Changing a minibinder against TonB

Our target was the energy transducer TonB, from Burkholderiales.

Target sequence: MTEGQVQYVRQPTPAFPSISRRLGESGKVVVGIYFSADGFAKRVVLQQSSGFDRLDKAALDAAITAQVTPIRRPGANAETMYLLAAPFNFVLN

Starting design, a 94-residue minibinder: NELERRRRARRKFREFREMIAPVQRRARENGLDPELVLEASLRRLLNIAEEVEEEGFDAREAVEQQLPNLRPFAEDYGLEEKFEELARKYGFRQ

Every structure and binding effect here was predicted by computer, and none was measured at the bench.

1. We began with V23A, in the binder's first helix, where the valine had only grazed the target's I64 and T65. Taken alone, this mutant was predicted to bind more tightly than the starting design, and it became the working design. The alanine made no lasting contact, so the contacts did not explain the gain, though alanine does suit a helix better than valine.

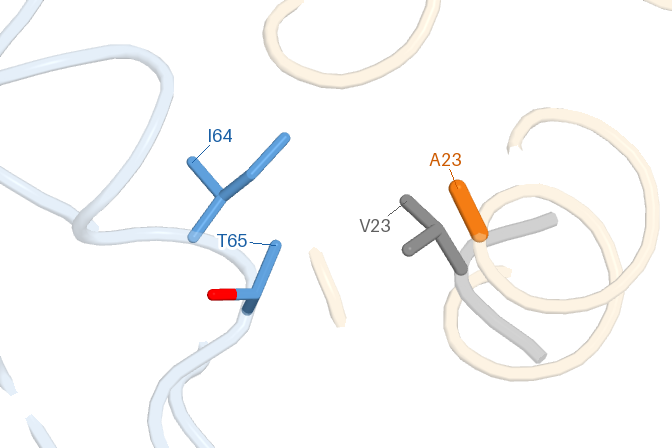
V23A beside the target's I64 and T65, with the old side chain in gray, the new one in orange and target residues in blue. In every panel, a dashed line is a polar contact in that particular model; a bond that most other predictions lack is treated as absent in the text.

2. Next came P22V and E51D. The binder's P22, in the first helix, had no steady partner, while its E51, in the second, rested against the target's S18. Predicted affinity increased, and both changes were carried forward. V22 now lay against the target's T65, D51 hydrogen-bonded to the side chain and backbone of S18, and the binder's R26 gained a hydrogen bond to Q67, although contacts with the target's K42 and V44 were lost. Removing a helical proline and shortening the acid could each have helped.

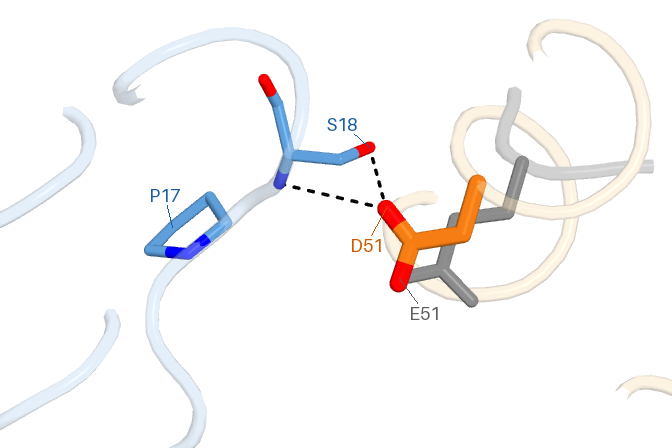
E51D with the target's P17 and S18.

3. M19G and N30G removed side chains from the first helix that had leaned on the target's T65 and F40, respectively. Set against the working design, this was a far weaker binder by prediction, and it was dropped. It could not be placed on the target with any certainty. Lost packing or a more flexible helix might have been responsible, but the pair did not tell us which change mattered.

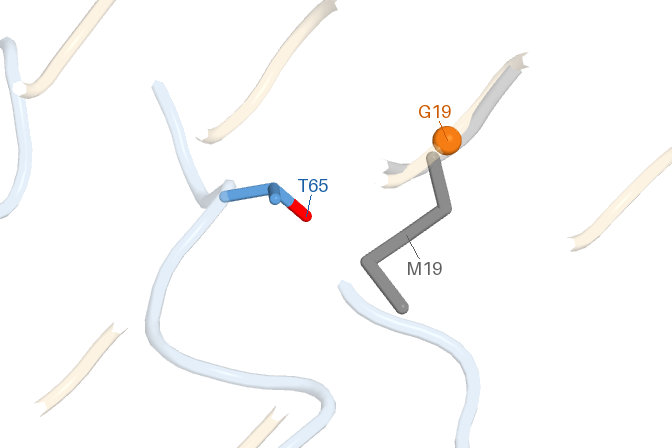
M19G near the target's T65, with the mutant laid onto the earlier design's pose.

4. In the second helix we had L36I and A40D. The binder's L36 had brushed the target's K42 and I64, and its A40 sat against D61. The pair was predicted to reduce affinity sharply and was not kept. No reliable binding mode emerged. An aspartate facing the target's D61 would plausibly be repelled, though the branched isoleucine may also have disturbed the helix.

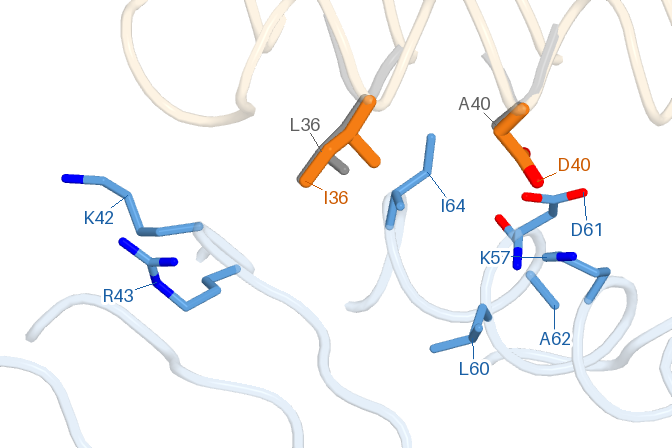
A40D and L36I laid onto the earlier design's pose, near the target's K42, K57, D61 and I64.

5. This mutant combined N30G with E50D. The binder's N30 had touched the target's F40, and E50, in the second helix, had touched I19. The bottom line was much poorer predicted binding, so the working design stood. G30 held no contact, D50 moved to the target's S18, and D51 exchanged its bond to the S18 backbone for a salt bridge with R21. Since N30G had now appeared in two large losses, I suspected that F40 needed a side chain there.

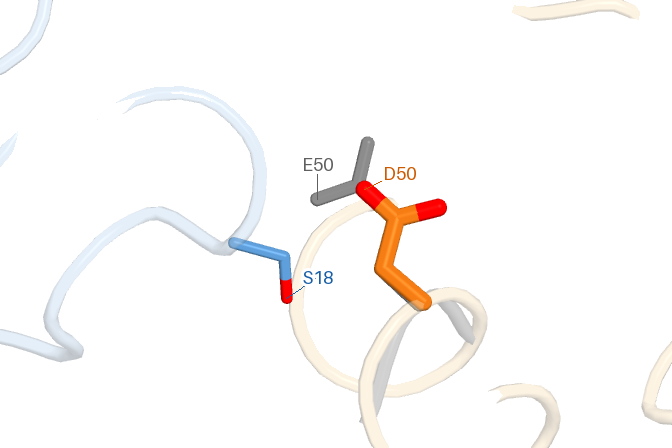
E50D beside the target's S18, with the old binder laid onto the new pose.

6. E50W and E54Y put aromatic rings into the second helix. E50 had rested on the target's I19, while E54 had a hydrogen bond to S18 and a salt bridge to R22. Together, the predictions said, they might well bind less tightly than the working design, and we left them behind. W50 still met I19 and Y54 lay against R22, but the polar bonds of position 54 were gone, as was D51's bond to the S18 backbone. Those losses, or the added bulk, may have been the cost.

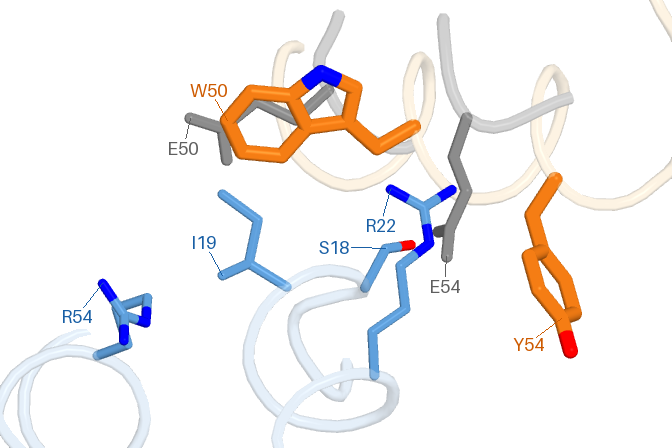
E50W and E54Y among the target's S18, I19, R22 and R54.

7. Then came R26N with E54W. The binder's R26, in the first helix, had touched the target's F40 and hydrogen-bonded to Q67 and the backbone of T65 and A66, but sat near the like-charged R10. E54 had held S18 and R22. Computed affinity roughly matched the working design, which stayed in place. N26 bonded to the target's I64 backbone, A23 settled against I64, and W54 simply lay on R22. Relief of charge repulsion may have offset the lost bonds, or both changes may have been neutral.

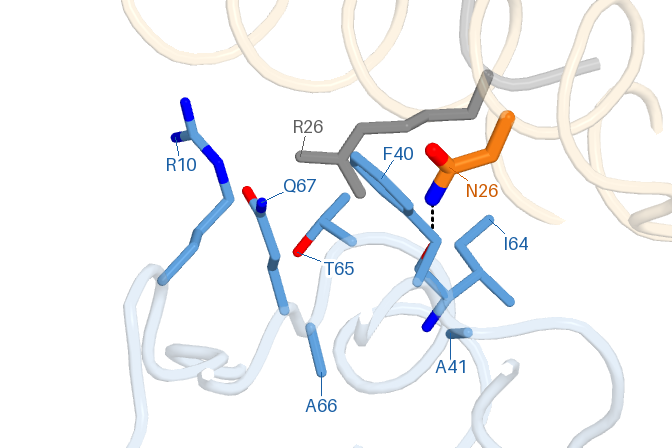
R26N with the target's R10, F40, A41 and I64 through Q67.

8. R26Q and E50K replaced that same arginine, with its bonds to the target's T65, A66 and Q67, and the glutamate beside I19. Against the working design, the mutant was modelled as a much weaker binder and was discarded. The binder shifted, and Q26 only skimmed the surface around the target's F40 and I64, without the backbone bond that asparagine had made. K50 still reached I19, but it brought positive charge toward the target's R21 and R22, so either change could have hurt.

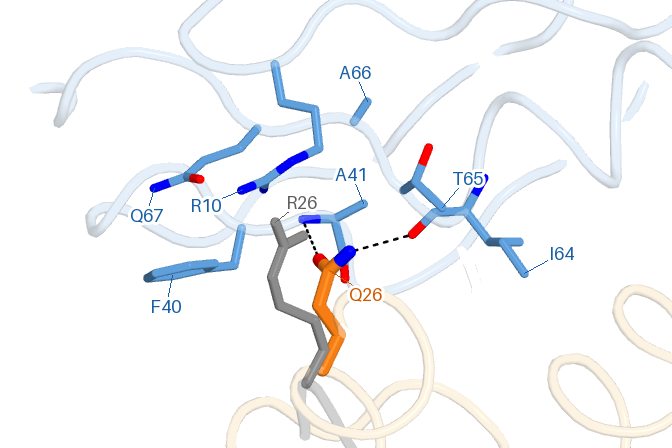
R26Q with the target's R10, F40, A41 and I64 through Q67.

9. With G31W and E54K, we changed a loop glycine that had lightly touched the target's K42, and the glutamate bonded to S18 and R22. These changes were predicted to reduce affinity greatly, and neither was retained. The complex had no trustworthy arrangement. A lysine facing the target's R22 should be repelled, and tryptophan might not fit a turn built around glycine.

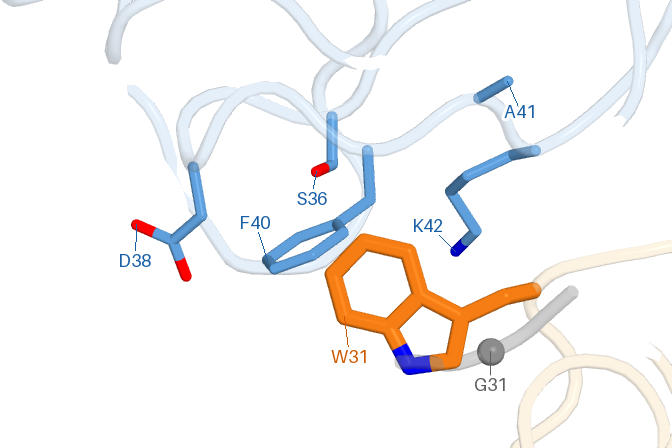
G31W near the target's S36, D38, F40, A41 and K42.

10. M19G was now paired with R26N. The binder's M19 had lain on the target's T65, and R26 had its hydrogen bonds around T65 to Q67, close to R10. The bottom line was improved predicted binding, and this became the working design. The binder repositioned, with G19 scarcely touching the target and N26 meeting A41 and bonding to the I64 backbone. The binder's E15, A23 and R25 picked up the target's R10, I64 and F40, respectively, while a few other contacts lapsed. Smaller side chains probably let the first helix settle differently, though neither change was tested alone.

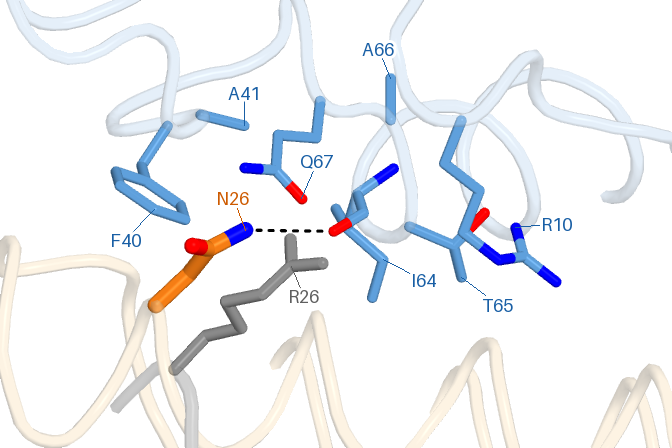
R26N with the target's R10, F40, A41 and I64 through Q67.

11. N1S changed the binder's tip, which had no regular target contact. R44M changed a second-helix arginine that bonded to the target's T13 backbone and rested on D61 and A62. The mutant was expected to bind about as tightly as the working design and was not adopted. S1 stayed clear, M44 kept only D61, and the binder's N47 let go of A15. Those contacts seemed dispensable or replaceable.

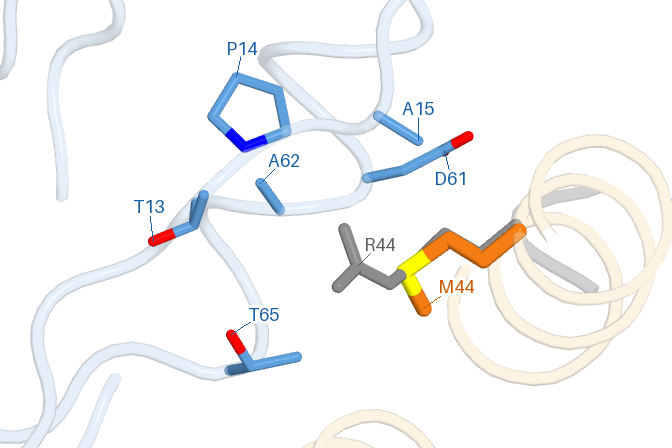
R44M among the target's T13, P14, A15, D61, A62 and T65.

12. V22I and A40H enlarged binder residues that had sat against the target's T65 and D61, respectively. Predicted affinity decreased steeply, and the working design was unchanged. Yet I22 also reached the target's R10, and H40 touched L60 and I64 and hydrogen-bonded to D61. Farther away, E15 lost its bond to R10, and N47 lost its bond to A15 and its contact with P17. Extra bulk may have pried the helices from their seats, which would also fit the earlier A40D mutant.

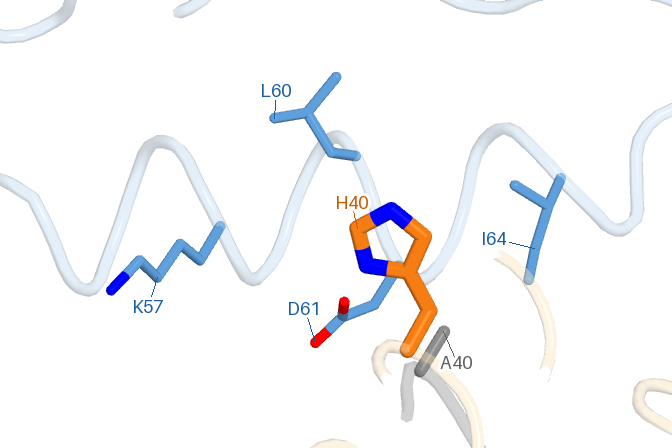
A40H with the target's K57, L60, D61 and I64.

13. R44M returned with E54D. R44 had contacted the target's T13, D61 and A62, and E54 by now bridged both R21 and R22 while bonding to S18. Set against the working design, this was a roughly equivalent binder in the prediction, and it was not taken up. M44 again kept only D61, and D54 held S18 and R22 but not R21. N47 lost its grip, but new hydrogen bonds from N30 to the target's K42 and from D51 to S18 perhaps compensated.

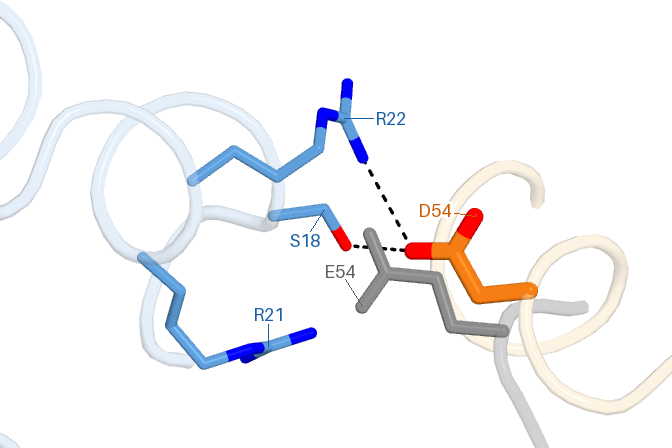
E54D with the target's S18, R21 and R22.

14. E15N and E29R both lay in the first helix, where E15 had bonded through its backbone to the target's R10 and E29 had no stable partner. The pair was predicted to preserve affinity, and we kept the working design. N15 retained the backbone bond and added another to R10, while R29 stayed free. The binder's N26 and N30 also reached the target's F40 and S36, but these additions apparently counted for little.

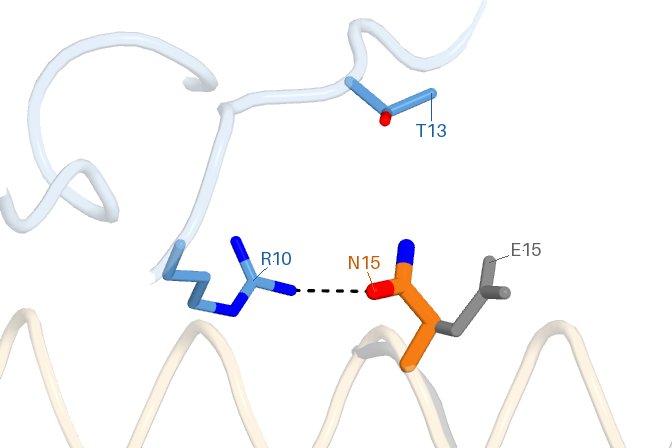
E15N near the target's R10 and T13.

15. E50M was a single change, at a glutamate that now rested on the target's S18. The bottom line was that predicted binding was essentially unaffected, so it was not carried forward. M50 touched both S18 and I19, and the binder's N47 moved its hydrogen bonding from A15 to F16 and S18, while E15 and R25 lost their partners. This suggested that position 50 did not need a negative charge.

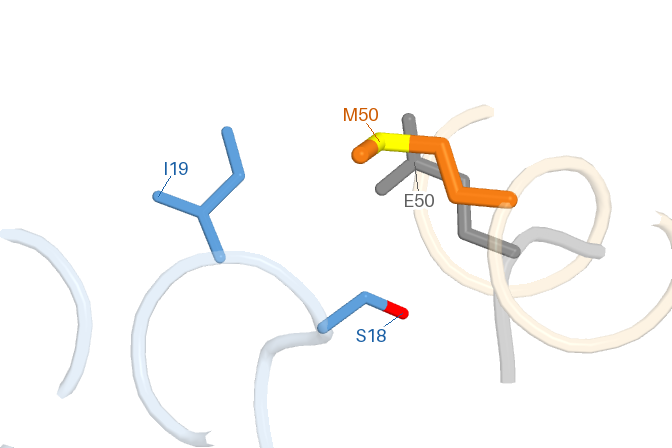
E50M beside the target's S18 and I19.

16. E29R and E54D altered the unengaged first-helix glutamate and the one holding the target's S18, R21 and R22. By prediction, this mutant might well bind as tightly as the working design, which remained as it was. R29 again found no partner, and D54 again kept S18 and R22 without R21. The shorter acid appeared to be enough.

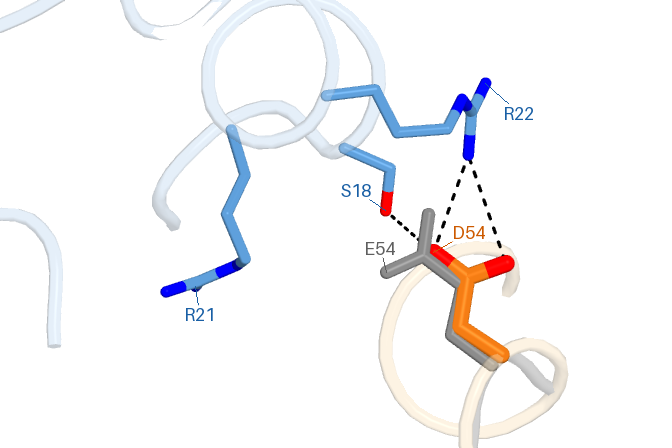
E54D with the target's S18, R21 and R22.

The best design was therefore mutant 10, carrying M19G, P22V, V23A, R26N and E51D. It was predicted to bind far better than the start, with a confidently modelled interface.

Final design: NELERRRRARRKFREFREGIAVAQRNARENGLDPELVLEASLRRLLNIAEDVEEEGFDAREAVEQQLPNLRPFAEDYGLEEKFEELARKYGFRQ

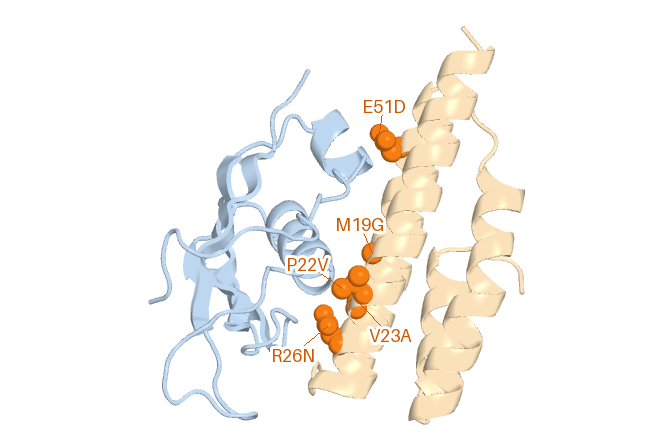
The final complex, with the target in pale blue, the binder in pale orange and the side chains that differ from the start as orange spheres.

So what did this target want? Around its F40, A41, I64 and T65, the predictions favored compact residues on the binder's first helix: valine at 22, alanine at 23 and asparagine at 26, bonded to the I64 backbone, with glycine at 19 in that combination. The binder's R25 and N30 covered F40, while L32 and V37 added hydrophobic contact with I64.

At the target's D61, they favored a small alanine at binder position 40, with the binder's R43 supplying the salt bridge. Farther along, N47 held the target's A15 and P17, and acids at 51 and 54 complemented R21 and R22. Aspartate served about as well as glutamate at 54, and methionine was tolerated at 44 and 50.

The changes to avoid were glycine at binder position 30, larger or acidic residues at 40, tryptophan at 31, glutamine at 26, and lysine at 50 or 54, along with paired aromatics at those last two sites. Each of these came with a second change, so the individual warnings remained inferences from the predictions.